Q: A phenylalanine on a strand stands out in an otherwise largely helical site. The target is a bacterial type I restriction enzyme R protein N-terminal domain-containing protein.

Its sequence: MILDQVTDYITGKEIDNVGAEASRQIFEKFLVETKGYAKSDILVDVPLTVQFKGEDYPSVIDLIVSVEDRPFMAITCVAGSIGSYEREILAGARLLYDHIVPFAVSTDARDAIIKDACTGKTIGQGLDAIPNHTQAQALLKGIEATPLDPEKKSGEMIIYRSFNLEKINK

The starting 69-residue minibinder: QKEEIEALFIAVLDALIEAKEKAKEKGDSSFDNEPFRRFRRIIEKIDNGDLESAKEDLKELLEILRRSQ

Co-folded model of the target and the binder:
Amino acid sequence: MILDQVTDYITGKEIDNVGAEASRQIFEKFLVETKGYAKSDILVDVPLTVQFKGEDYPSVIDLIVSVEDRPFMAITCVAGSIGSYEREILAGARLLYDHIVPFAVSTDARDAIIKDACTGKTIGQGLDAIPNHTQAQALLKGIEATPLDPEKKSGEMIIYRSFNLEKINK
Amino acid sequence: QKEEIEALFIAVLDALIEAKEKAKEKGDSSFDNEPFRRFRRIIEKIDNGDLESAKEDLKELLEILRRSQ
């Protein structure tokens, strides 16, 4: 049987249409066409490797949206149960770069949970709560680039790894 | 106290990984994800600052996982 494929809206690459991919394609279009982000500011399948007991466990974050060359939102796209993965993307937002990506989003393209990645608090729910590009520019002016406390890094990697144990083909 | 909780965190995740790998090697479809759900509830406690309760839950979960090996 030939696997179903789609053209990724952001990158133009052919990708397998499995799992939550349909939700991701809808959400990518929503980010560009409704929320006004440029395709060039959206990264798809961004590598994140975590360590556990000296071994590397490679993973990917589904989408990273930048504003004025600063990472702004880290996004996980799921097929359903968006609350089951909000803590995973929070850890991803904290771990991916030298500074915390300020917002962590879990979405199935019909609903979303938005967390402040520095505090871990939920600050919005629903697609309407996702900032448009203009709102994101305004928000970013008030946000200092904040490194993750080094003492918390190990715990975040353990947490991130625990969600990845239930994913296919680790 | 932070060091103790982190050591327990590592030990529990290590035991969870080992249990899942053993079930996979044996083709055991009866493997229960309840220990993972308990681990995630402990994460919520740590996030909420309930560190003493989280520590006790980690010790209990670790004991359960080690007995089932």

How do they meet?

A: All structures and outcomes here are computer predictions, with nothing measured. Binder helix 1 lays F9, I10 and L13 across a hydrophobic patch formed by that phenylalanine, F52, and the target's I158 and I159. Helix 2 reaches the target's R87 and the stretch around S162 to E166. Every residue mentioned with a number above 50 is the target's, and the rest are the binder's.

Q: What does F9V do in the first round?

A: It comes out far behind in the prediction. The helix 1 ring rests against target I158 and I159, and with valine the binder has no reliable placement. Valine is probably too short to fill that space. The starting design remains the baseline, the best so far, on which each round builds.

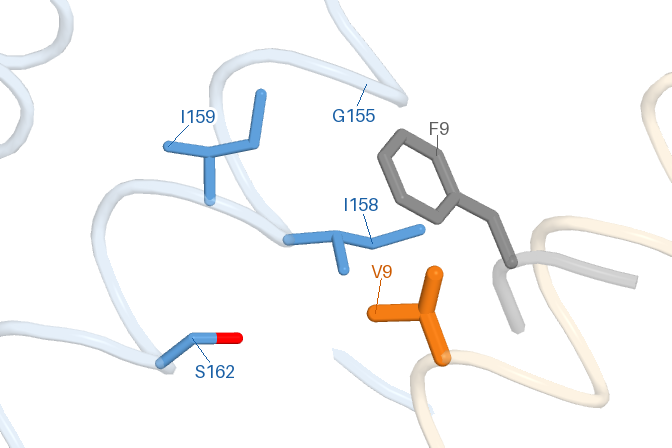
F9V is shown with the old side chain gray, the new one orange, and target G155, I158, I159 and S162 blue. The close-ups each come from a single predicted structure, whose polar contacts are dashed; the text counts only contacts that most of the models share.

Q: And F39K, on helix 2?

A: Predicted binding is much stronger. Phenylalanine only leans on target S162, whereas lysine also hydrogen-bonds to its side chain and backbone and forms a salt bridge with E166. This oxygen-rich spot seems to suit a positively charged donor. F39K joins the baseline.

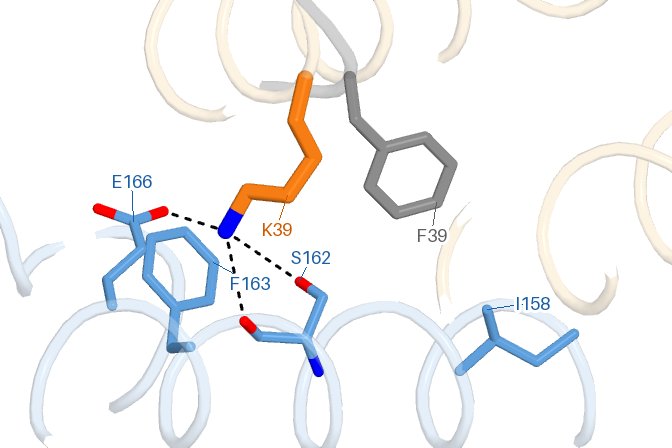
F39K is shown with target I158, S162, F163 and E166.

Q: What about E6K, early in helix 1?

A: It is expected to reduce affinity, so E6 stays. Lysine keeps the hydrogen bond to target S154 and the contact with I158, but loses the packing against S154 and the bond to the G155 backbone.

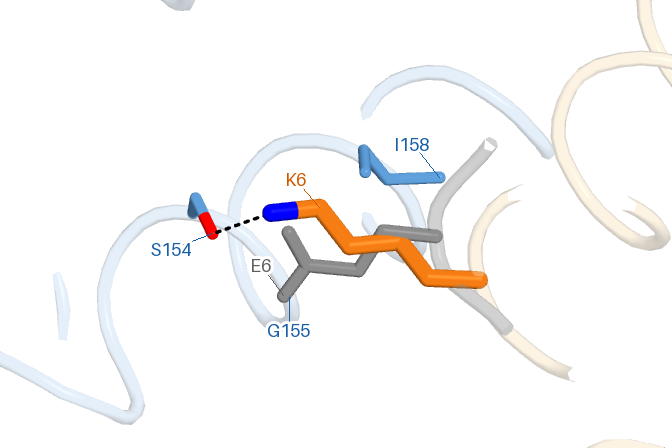
E6K appears beside target S154, G155 and I158.

Q: How does E6F compare with the baseline?

A: It also comes out behind in the prediction and is dropped. The ring lies against target G155 and I158 but makes neither hydrogen bond. Both mutations suggest that glutamate's ability to accept hydrogen bonds is useful here.

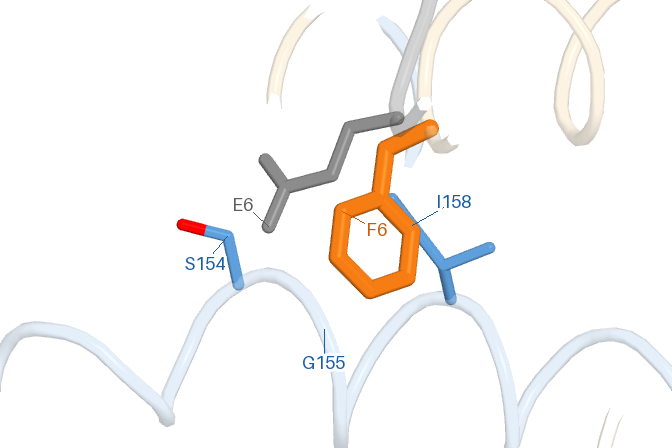
E6F is drawn with target S154, G155 and I158.

Q: What happens with I10Y+L13Y, in the middle of helix 1?

A: Predicted binding is much weaker, and neither is kept. Y10 retains isoleucine's contacts and adds a hydrogen bond to the target's K53 backbone. Y13 loses touch with S162, and binder K39 loses a hydrogen bond to that serine. Crowding is plausible, though neither tyrosine can be blamed alone.

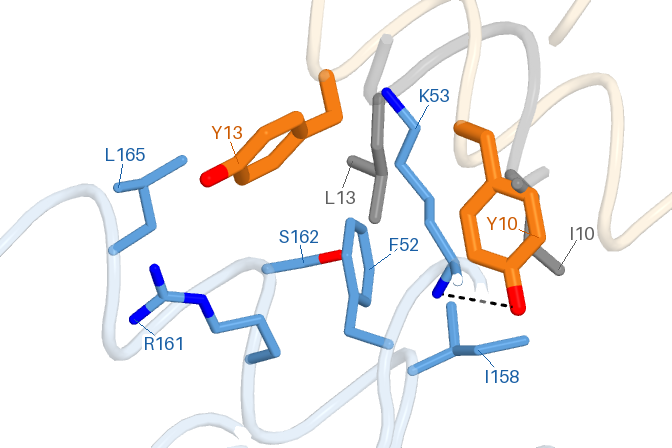
I10Y+L13Y is shown with target F52, K53, I158, R161, S162 and L165.

Q: And F36M, on helix 2?

A: This mutation is expected to enhance affinity and enters the baseline. Methionine stays against target L165 while leaving E166. Binder K39 and R40 lose their salt bridges to E166, but I17 and E18 now reach K167, and K20 meets L165. A flexible side chain may let helix 1 settle against this target loop.

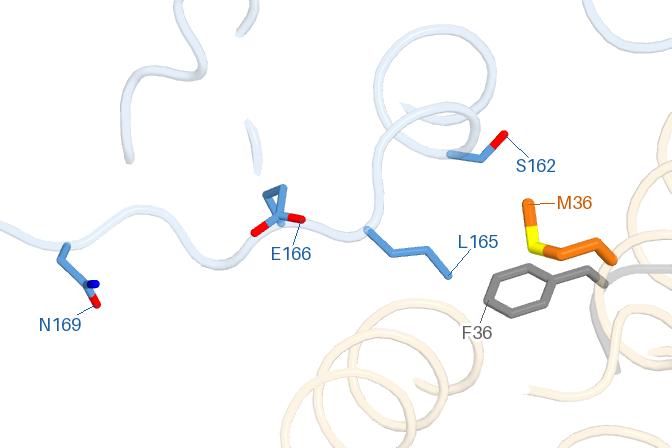
F36M appears with target S162, L165, E166 and N169.

Q: What does L13K do?

A: It falls far behind in the prediction and is discarded. Leucine touches target F52 and S162, while the lysine variant finds no dependable binding position. Burying a charge beside that ring is probably costly.

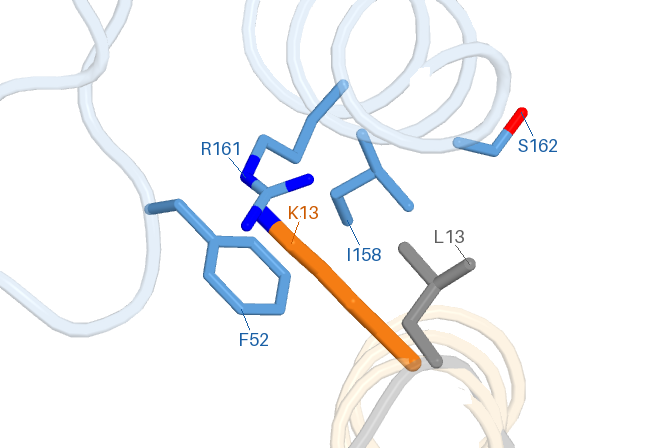
L13K is laid onto the earlier design's pose, beside target F52, I158, R161 and S162.

Q: How about E18Q+M36L, one on each helix?

A: Predicted binding is weaker, so the baseline holds. Q18 gives up the salt bridge to target K167, and L36 touches E166 instead of L165. Binder K39 and R40 regain their E166 bridges while helix 1 loses loop contacts. That trade appears unfavorable, whichever mutation drives it.

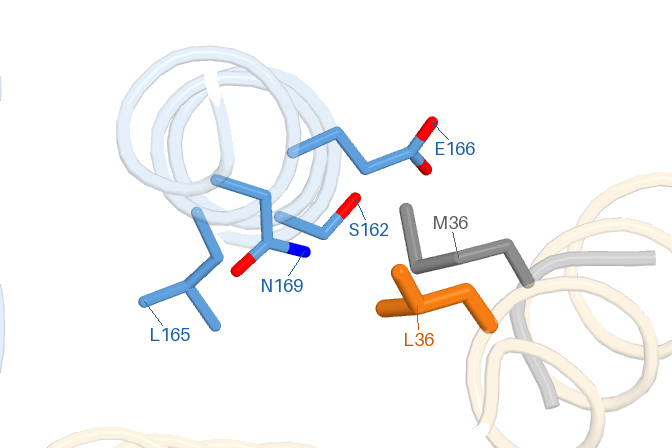
M36L is drawn with target S162, L165, E166 and N169.

Q: And F31L, in the binder's loop?

A: It comes out about level in the prediction. F31 touches target L165 and leucine makes no lasting contact, so this interaction seems dispensable. The baseline keeps F31.

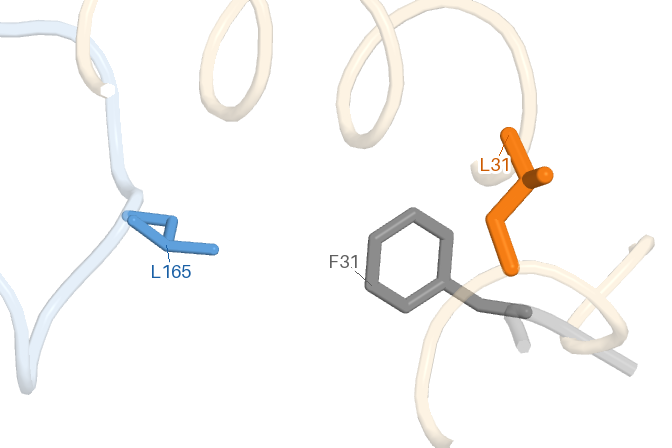
F31L is shown near target L165.

Q: What comes of D14E+K39A?

A: The pair is expected to reduce affinity sharply and is dropped. In the baseline, D14 on helix 1 forms a salt bridge with target K53, and K39 bonds to S162. The variant cannot be placed with confidence. Glutamate keeps the charge while alanine cannot make lysine's bonds, making K39A the likelier cause, though it is not isolated.

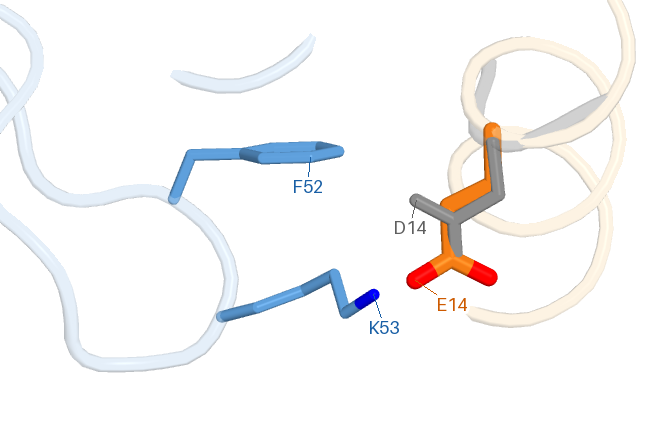
D14E is laid onto the earlier design's pose, beside target F52 and K53.

Q: And D14V by itself?

A: Predicted binding is weaker, and D14 stays. Valine sits against target F52 and K53 but cannot form the salt bridge, and helix 1 loses contacts with L165 and K167. The added packing apparently does not compensate.

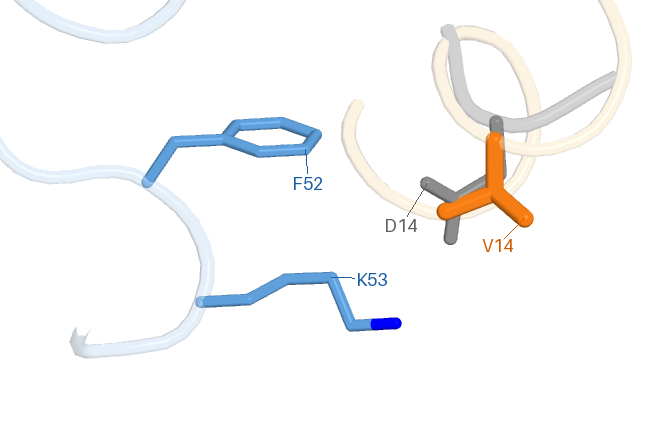
D14V appears with target F52 and K53.

Q: How does L13V+E34K fare?

A: It comes out ahead in the prediction, and both mutations join the baseline. V13 keeps target F52 and S162 and adds R161, while binder F9 gains I159 and R40 gains S84 and F163. A smaller residue may allow closer seating. Position 34, on helix 2, has no stable target contact either way, but its charge reversal could still contribute.

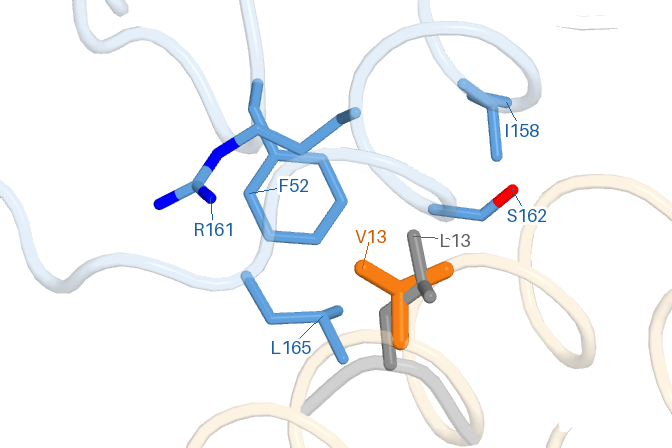
L13V is shown with target F52, I158, R161, S162 and L165.

Q: What about L16Y+I17S, further along helix 1?

A: Predicted binding is far weaker, so both are left out. Y16 keeps target L165 and adds E166, but S17 loses isoleucine's hold on L165 and K167. Binder E18 and E21 also let go of K167. Lost hydrophobic cover on the loop may be responsible, as may the tyrosine's bulk.

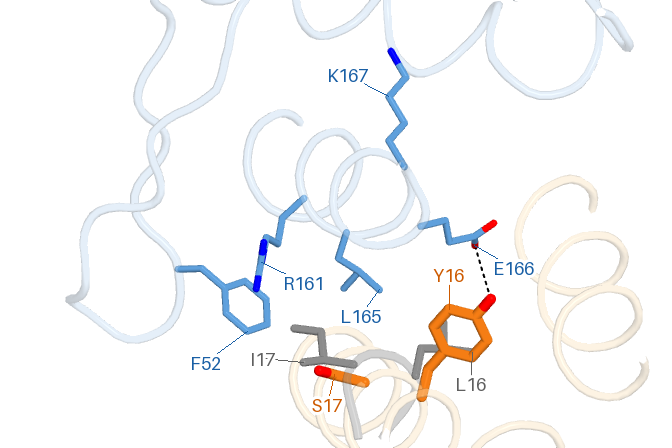
L16Y+I17S is drawn with target F52, R161, L165, E166 and K167.

Q: And I10E+D14L?

A: Expected affinity is about the same, and the baseline stands. E10 touches target F52, K53 and I158 just as isoleucine does, while L14 trades the K53 salt bridge for packing against F52. The contacts do not explain why this pair is tolerated when D14V is not.

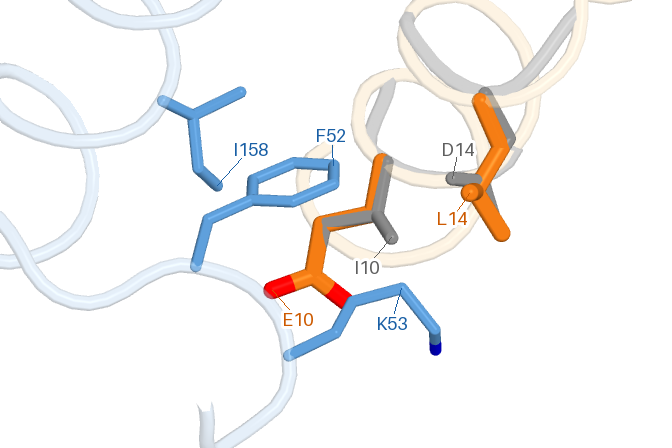
I10E+D14L appears beside target F52, K53 and I158.

Q: What does the round with F9D show?

A: A large reduction in affinity is expected, so F9 stays. Its ring covers target I158, I159 and S162, and aspartate leaves no convincing bound arrangement. A short, charged side chain is probably a poor match for two isoleucines.

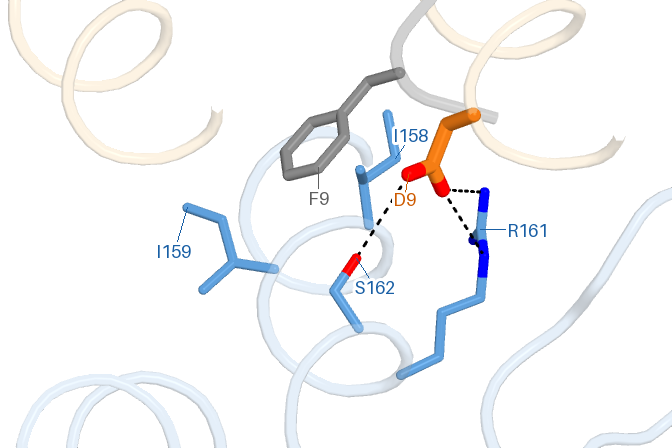
F9D is shown with target I158, I159, R161 and S162.

Q: And reversing a charge with K39E?

A: That lands far behind in the prediction and is not kept. Glutamate still bonds to the target's S162 side chain, but loses the backbone bond and the packing against S162 and F163. It cannot donate a hydrogen bond to a carbonyl, and nearby E166 may repel it.

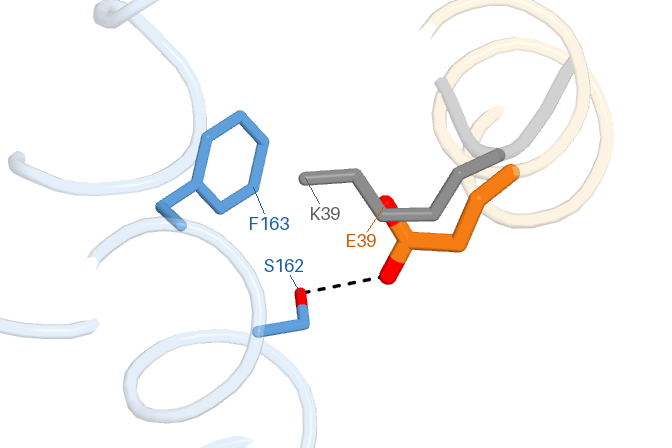
K39E is drawn with target S162 and F163.

Q: How about K24E+K39R?

A: Predicted binding is essentially unchanged, and the baseline stays. Arginine reproduces lysine's contacts with target S162 and F163, consistent with a preference for a long, positive donor. Position 24, on helix 1, makes no persistent contact with either residue in place.

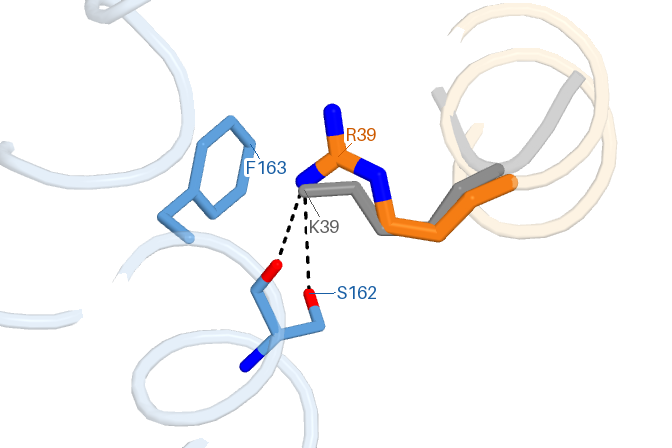
K39R appears beside target S162 and F163.

Q: What does F9V do on the current baseline?

A: Again it comes out far behind in the prediction and is dropped. Valine reaches only target I158, giving up I159 and S162, and binder I17 and E18 lose K167. The mutations carried forward apparently cannot make up for the missing ring.

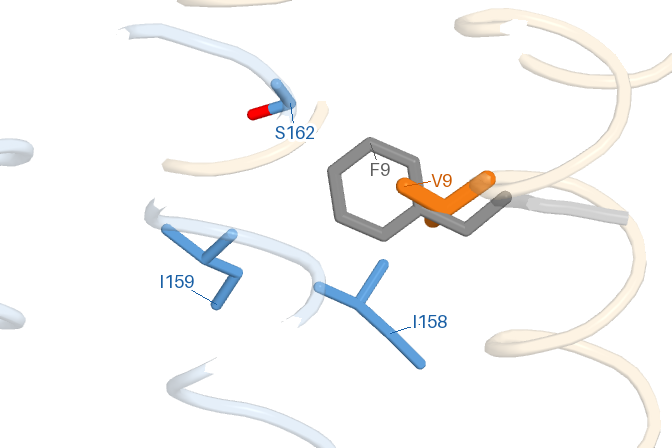
F9V is shown with target I158, I159 and S162.

Q: And V13F?

A: It is expected to reduce affinity greatly, so V13 stays. The ring keeps valine's contacts and adds target L165, but binder F9 loses I159, and I17 and E18 lose K167. Bulk here probably props the surrounding interface apart.

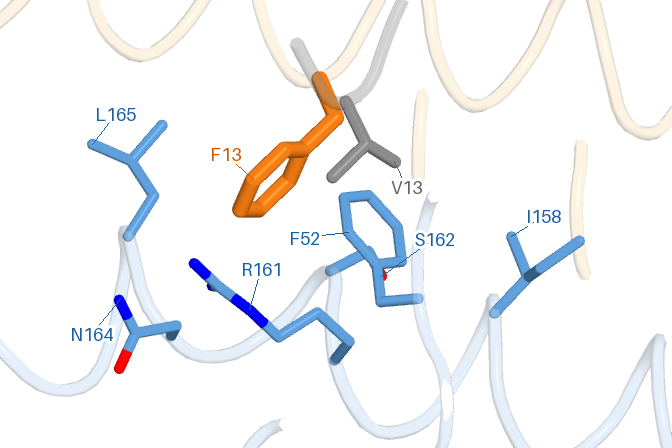
V13F is drawn with target F52, I158, R161, S162, N164 and L165.

Q: Which design is best overall?

A: The one carrying L13V+E34K+F36M+F39K. Its interface is modelled with confidence, and its predicted binding is much stronger than the starting design's.

Its sequence: QKEEIEALFIAVVDALIEAKEKAKEKGDSSFDNKPMRRKRRIIEKIDNGDLESAKEDLKELLEILRRSQ

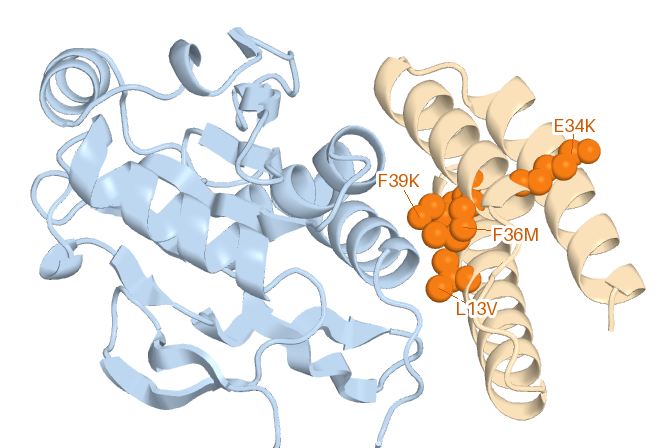
The whole final complex shows the target pale blue, the binder pale orange, and side chains that differ from the start as orange spheres.

Q: What does this target want from a binder?

A: The predictions favor a large hydrophobic ring at binder position 9, against target I158 and I159, and a modest aliphatic residue at 13, beside F52. At 39 they favor lysine or arginine, bonding to both the side chain and backbone of S162.

Around that core, they prefer methionine at 36 against target L165 and glutamate at 6 near S154. Binder I17 and E18 appear useful along the loop bearing K167, though each is varied only in a pair. Aspartate at 14 suits target K53, but its salt bridge is not indispensable.

They disfavor a small side chain at 9, an aromatic ring or lysine at 13, and a negative charge at 39. An extra contact at one position seems worth little if it unseats the rest of the helix.